# Side-chain substitutions in a minibinder against a PqqD family chaperone

A strand tyrosine, offering a binder both an aromatic ring and hydrogen-bonding groups, marks the site on this target, a lasso peptide biosynthesis PqqD family chaperone from Bacillaceae. All structures and binding outcomes here are computed, not measured.

Target sequence: MHSVHNLSVESMINRNLGFFASDMGGEKVLLSIDSGKYYNLGEIGGQIWDLIESKCSVNNLIETLTTEFAIEQDQCEVQVLEFLESLYKEGLIEIHEI

Starting binder sequence: ENINFKQLSRKEFFKKAKDWYLEEVEEDVKKSGDPIDIESFNRVKKLQDEVEENPKKIKKYEKEIDELLEILKELSEEAFLIMKIFMRYHANQ

A model of the two together, with the target as the first chain:
């Protein structure tokens, strides 16, 4: 599924395979096995990476983050969508629309 | 509160992995009090500093670092395995 500019809070997402991940000092660091690229997702980005281990909706992800962290809904939505777009552009996740 | 995403260069990645490894094992080496563990840890630290300055040196020192990490393996097996995996992928790039 090629989804450009279609990411929304109602989208379903899942992780692509082929990445080795480790928590380094509370930050999630990824290695792409195929490309050899390295990524630092940070602390909250690492939590997101863990939460999307199974296919889930962006809405559910945002609800979990706002419940577990003191993040305002509007700020959380904007940052989560930007973060997920970045992951998608690097091929780390797939985005599904209904 | 910010959600960050950053692609790392090889140098940035190695520095992150090095700093993490040193933080994970330094306390255990001190508690061990074993001269061999202390010497091995200090040597690993020195070699990792050299590789941080020039990541291409990973291939030059990979075997020695692997041997030293084996000595320190009992102190933190998880840190040992993770560091070996990341260093080998880094060296093969």
């Amino acid at each position: 599924m090629h989804s450009v500019h279609n990411l929304s809070v109602e989208s379903m997402i899942n992780r692509n395979l082929g990445f080795f991940a480790s928590d380094m000092g509370g930050e999630k660091v990824l290695l792409s096995i195929d490309s050899g690229k390295y990524y630092n997702l940070g602390e909250i980005g690492g939590q997101i990476w863990d939460l999307i281990e199974s296919k889930c909706s962006v809405n559910n992800l945002i609800e979990t983050l706002t419940t577990e962290f003191a993040i305002e809904q509007d700020q959380c939505e904007v940052q989560v969508l930007e973060f997920l777009e970045s992951l998608y552009k690097e091929g780390l996740i797939e985005i599904h629309e209904i | 509160e910010n959600i960050n995403f950053k692609q790392l260069s090889r140098k940035e990645f190695f520095k992150k992995a090095k700093d993490w490894y040193l933080e994970e094992v330094e306390e255990d080496v001190k508690k061990s009090g074993d001269p061999i563990d202390i010497e091995s840890f200090n040597r690993v630290k020195k070699l990792q500093d050299e590789v941080e300055e020039n990541p291409k040196k990973i291939k030059k020192y990979e075997k020695e670092i692997d041997e030293l990490l084996e000595i320190l393996k009992e102190l933190s097996e998880e840190a040992f395995l993770i560091m070996k995996i990341f260093m080998r992928y880094h060296a093969n790039q």

The 93-residue binder meets the target through its N-terminal loop and helices 1 and 4. Each candidate is made from the incumbent, the best design so far, and compared with it. Substitutions always refer to the binder and carry forward only where stated.

## 1. I3A

For I3A, the predicted binding verdict is strongly unfavorable. Binder loop residue I3 packs against target I44, I48, V80, F83 and Q79, and its backbone hydrogen-bonds to Q79. With alanine, no reliable complex emerges, probably because a methyl group cannot fill this largely hydrophobic pocket.

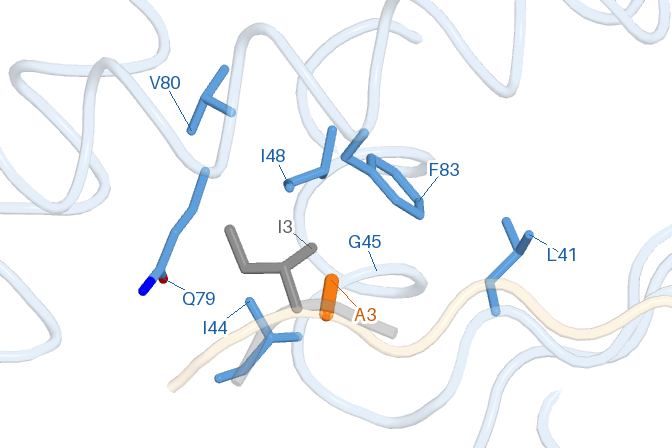
I3A near target I44, I48, V80 and F83, with the old side chain gray, the new one orange and target residues blue. The close-ups each come from a single predicted structure, whose polar contacts are dashed; a bond that most other predictions lack is treated as absent in the text.

## 2. H90D

In the H90D variant, modelled binding is about as strong as in the incumbent. Histidine on helix 4 hydrogen-bonds to target Y38, whereas aspartate makes no lasting contact. That bond appears dispensable.

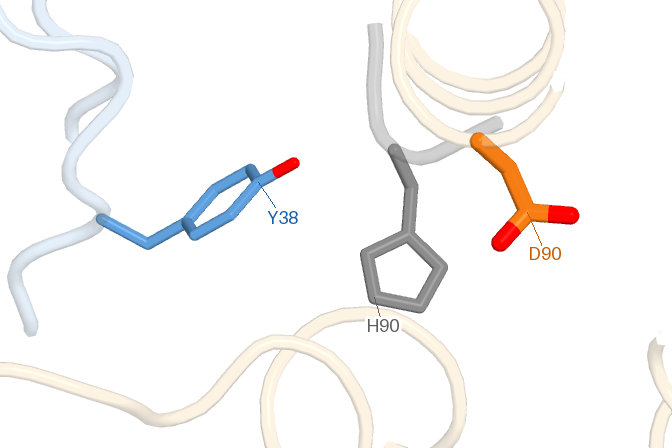
H90D beside target Y38.

## 3. L8E

Mutant L8E shows greatly diminished predicted binding. Loop residue L8 forms a backbone hydrogen bond with target Y38 and packs along Y38, Y39 and N40. Glutamate leaves the binder's placement uncertain. Its backbone could make the same bond, so the likely cause is a charge replacing nonpolar packing.

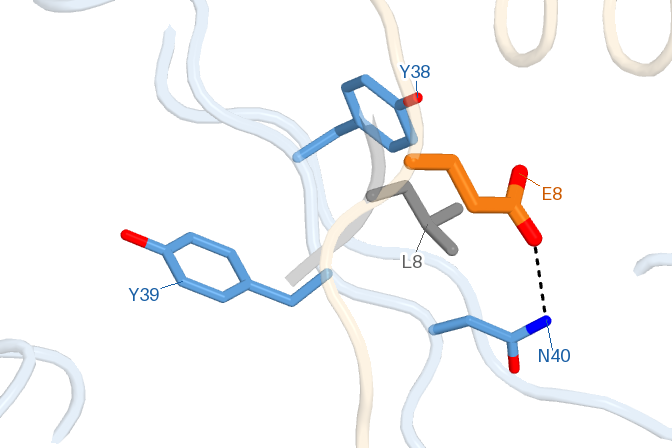
L8E along target Y38, Y39 and N40.

## 4. Y89F

The computed verdict on Y89F is favorable. Both rings pack from helix 4 against target L31 and I33, and binder Q93 now touches target Y38. Removing the hydroxyl plausibly suits these aliphatic neighbors. Y89F is carried forward into the new incumbent.

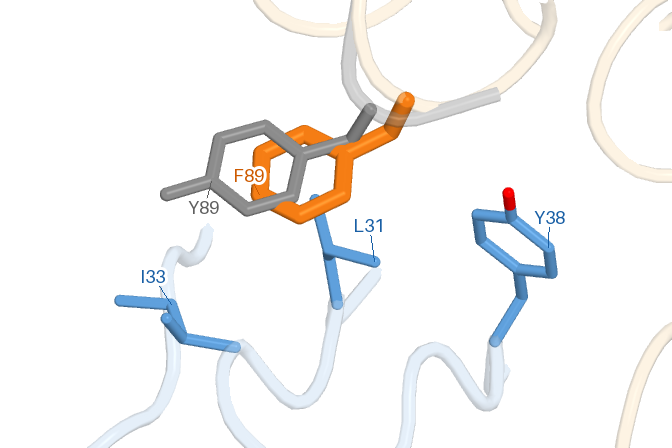
Y89F with target L31, I33 and Y38.

## 5. I3L and I82D

With I3L and I82D, binding is predicted to be weaker than in the incumbent. Leucine keeps the pocket contacts but loses the backbone hydrogen bond to target Q79. On helix 4, aspartate trades packing on target S22 for a hydrogen bond to it and contact with F20. The two effects cannot be separated here.

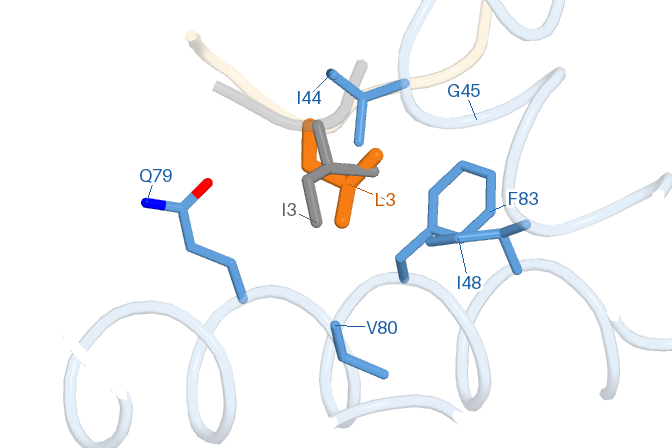
I3L among target I44, I48, Q79, V80 and F83.

## 6. N4K

Mutant N4K has diminished modelled binding. Asparagine and lysine at this loop position both only graze target N40, L41 and F83, so the local contacts do not explain the decline. An indirect effect is possible, as binder I3 loses contact with target V80, and binder K16 no longer packs against target E27.

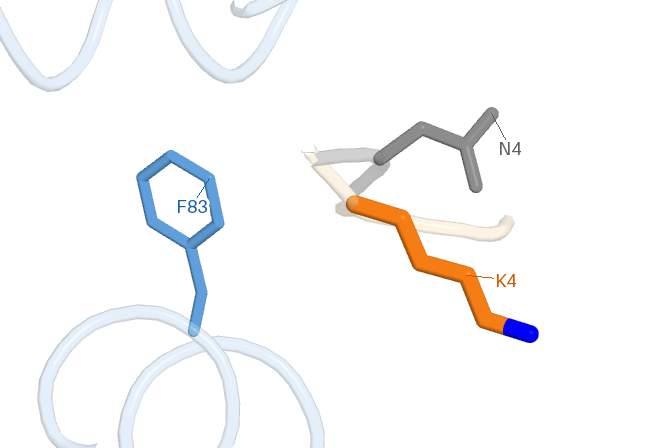
N4K near target F83.

## 7. E1F and R10L

For E1F with R10L, the predicted verdict is unfavorable. Phenylalanine extends the N-terminal contact from target I44 to L65, F69, I71, C76 and Q79, but gives up the backbone hydrogen bond to Q79. On helix 1, L10 packs against target Y38, which arginine only brushes. Meanwhile, binder F86 on helix 4 loses target F20, M24 and L31. Added hydrophobic contact thus brings no net benefit here.

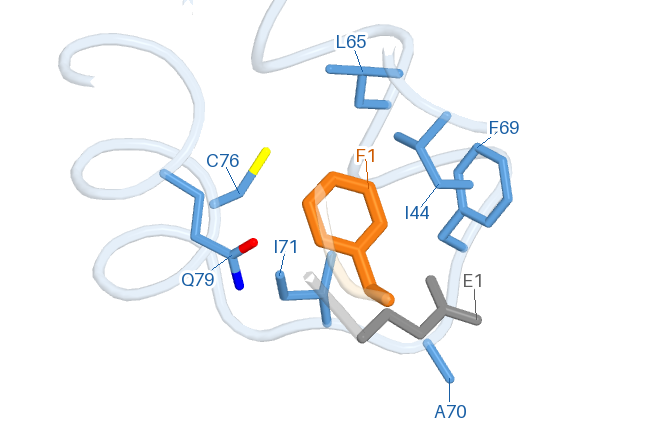
E1F near target I44, L65, F69, I71 and Q79.

## 8. N4K and R10L

In the variant combining N4K and R10L, computed binding is far weaker. K4 remains peripheral and L10 again packs on target Y38, while binder I3 loses target V80 and binder F86 loses target F20 and M24. The drop exceeds that of N4K alone, suggesting that R10L adds a cost in this setting.

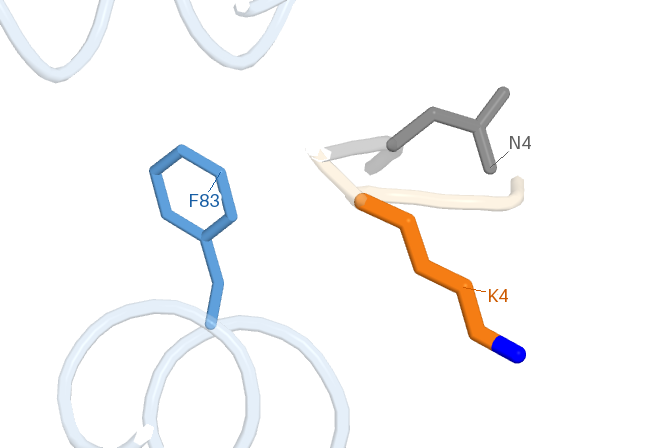
N4K beside target F83.

## 9. Q93A

Mutant Q93A is predicted to have diminished binding. The C-terminal glutamine rests on target Y38, while alanine has no persistent partner. Binder F86 also loses its packing, so the cost may come from a shift of helix 4 as much as from the shorter side chain.

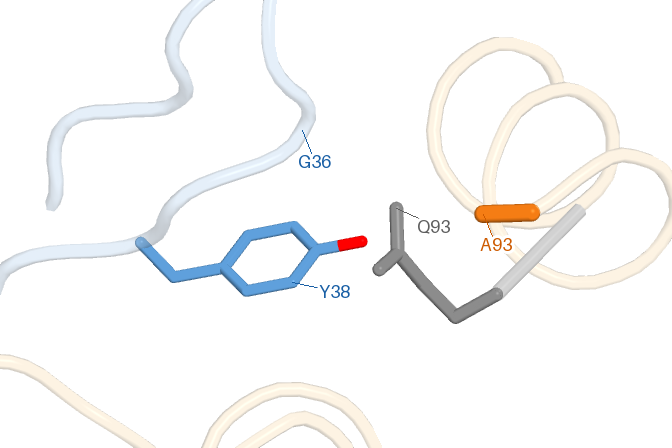
Q93A near target G36 and Y38.

## 10. K6E and W20N

The modelled verdict on K6E with W20N is strongly unfavorable. Loop position 6 keeps its backbone hydrogen bond to target N40, and position 20 on helix 1 still touches target M24. Reversing a charge near an acidic target could be costly, as could replacing a broad ring with a small amide, but neither change is isolated.

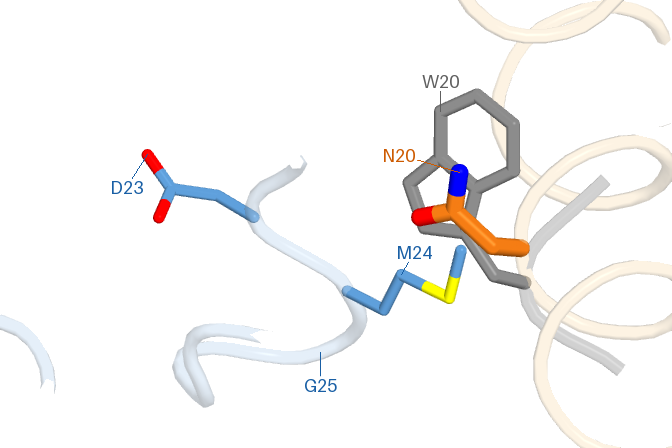
W20N next to target D23, M24 and G25.

## 11. E1F and I3L

With E1F and I3L, expected binding is weaker than in the incumbent. F1 again spreads over target I44, L65, F69 and I71 and loses its hydrogen bond to Q79. L3 this time retains both the pocket contacts and its own bond to Q79, so loss of that bond is not a general explanation for the leucine variants.

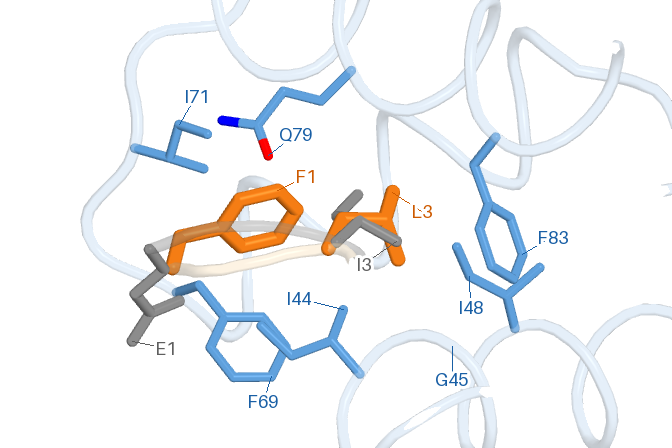
I3L and E1F among target I44, I48, F69, I71, Q79 and F83.

## 12. N2M

Mutant N2M largely preserves predicted binding. Both loop side chains only skim target I44 and Q79, leaving methionine little to exploit. Binder Q93 loses target Y38 without evident cost, which argues against that contact alone explaining Q93A.

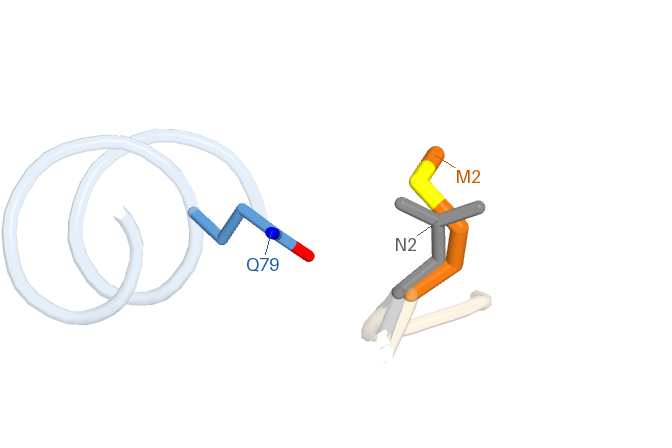
N2M near target Q79.

## 13. I3L and R10L

For I3L with R10L, the computed verdict is strongly unfavorable. L3 occupies the pocket without the hydrogen bond to target Q79, L10 hardly reaches target Y38, and binder F86 loses its packing. These changes do not clearly account for so large a decline, though every candidate containing either substitution has fared worse.

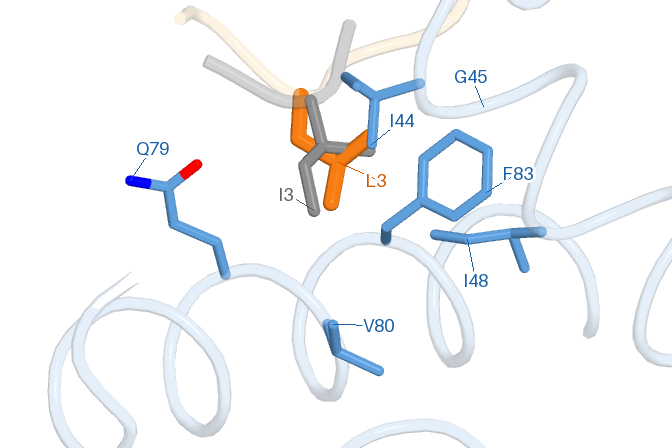
I3L in the pocket lined by target I44, I48, V80 and F83.

## 14. F5I

In the F5I variant, predicted binding is about as strong as in the incumbent. Loop residue F5 spans target Y39, L41, F83, S86, L87 and E90, while isoleucine keeps only Y39 and L41. A smaller hydrophobic group therefore seems sufficient.

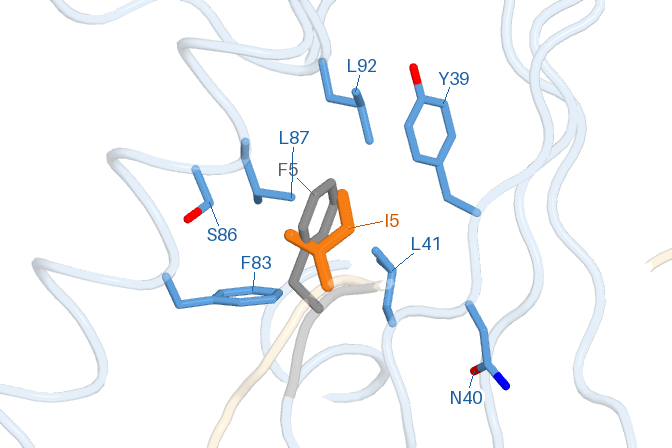
F5I with target Y39, L41, F83, S86 and L87.

## 15. I3V and F89L

The double mutant I3V, F89L shows diminished modelled binding. Valine keeps target I44 and F83 but loses I48, V80 and Q79, including the hydrogen bond. L89 only grazes target L31 and I33, where phenylalanine packs. Both smaller side chains plausibly underfill their sites, though their shares of the loss are unknown.

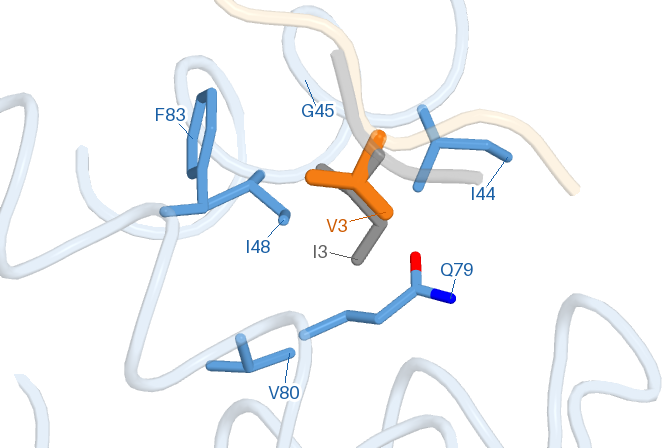
I3V among target I44, I48, Q79, V80 and F83.

## 16. F13H

The predicted verdict on F13H is strongly unfavorable. F13, on helix 1, packs against target V29 and Y38, and with histidine the binder has no dependable docked position. The polar imidazole probably suits this nonpolar patch poorly.

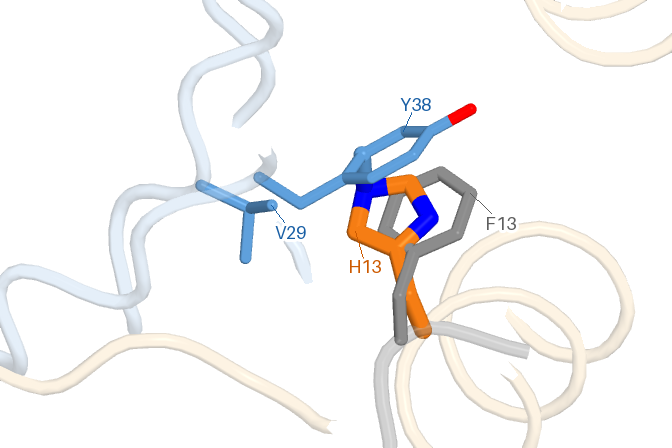
F13H beside target V29 and Y38.

## 17. Q7I and F86Y

With Q7I and F86Y, computed binding is far weaker. In the loop, I7 keeps target Y39 and adds K37. Y86 holds none of phenylalanine's contacts with target F20, M24 and L31, and binder F89 also loses L31. The added hydroxyl may disturb helix 4, but Q7I cannot be excluded as a cause.

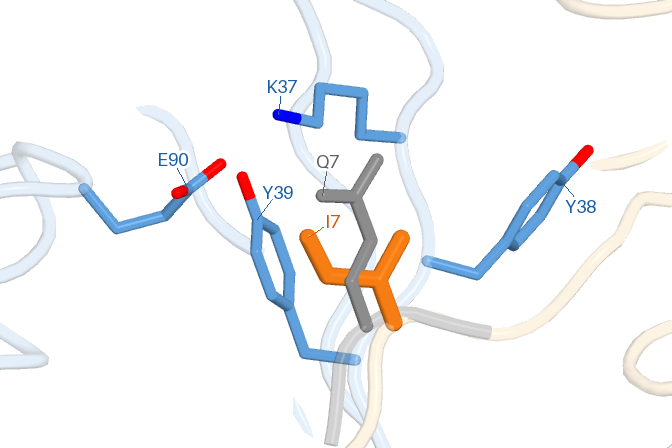
Q7I near target K37, Y38, Y39 and E90.

## 18. F13I and I82D

The double mutant F13I, I82D has enhanced predicted binding. I13 keeps the packing on target V29 and Y38, suggesting, alongside F13H, that nonpolar character matters more than a ring. D82 retains contact with target S22, adds a hydrogen bond to it and reaches F20. Binder F86 loses target F20 and M24 here too, so that loss need not mean a worse design.

Neither substitution is tested alone, and I82D also appears in the weaker candidate 5, so the credit belongs to the pair. Both are carried forward.

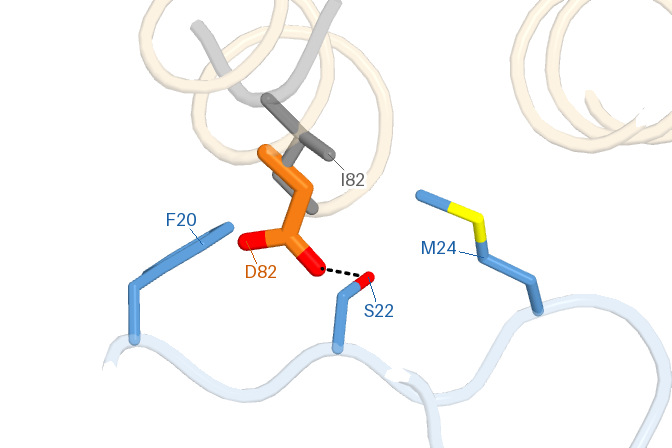
I82D with target F20, S22 and M24.

## The final design

Candidate 18, carrying F13I, I82D and Y89F, is the best overall. Its predicted binding is far better than that of the starting design, and its interface is modelled with confidence.

Final binder sequence: ENINFKQLSRKEIFKKAKDWYLEEVEEDVKKSGDPIDIESFNRVKKLQDEVEENPKKIKKYEKEIDELLEILKELSEEAFLDMKIFMRFHANQ

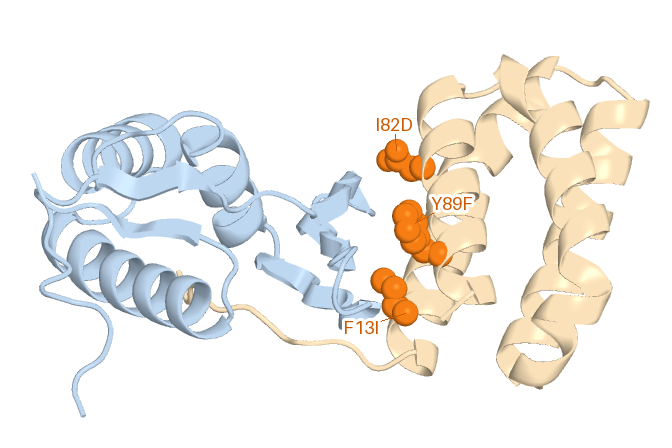
The final complex, with the target pale blue, the binder pale orange and side chains that differ from the start as orange spheres.

## What the predictions favor

The predictions favor a binder loop that pairs its backbone with target Y38 and N40 through positions 6 and 8, held by nonpolar side chains. Isoleucine at binder position 3 suits the pocket around target I44, I48 and F83, and leucine suits position 8. Position 5 accepts phenylalanine or isoleucine.

On the helices, target V29 and Y38 favor a hydrophobic residue at binder position 13, and target L31 and I33 favor phenylalanine over tyrosine at 89. Aspartate at 82, hydrogen-bonded to target S22, is favored in combination with I13. Binder K16, salt-bridged to target E27, and W20, on target M24, persist in the final design, though their individual value is untested. Positions 2 and 90 tolerate the changes tried.

The clearest substitutions to avoid are alanine at 3, glutamate at 8 and histidine at 13, followed by lysine at 4 and alanine at 93. Added hydrophobic groups at 1 and 10, leucine or valine at 3, and tyrosine at 86 are disfavored in the combinations tested.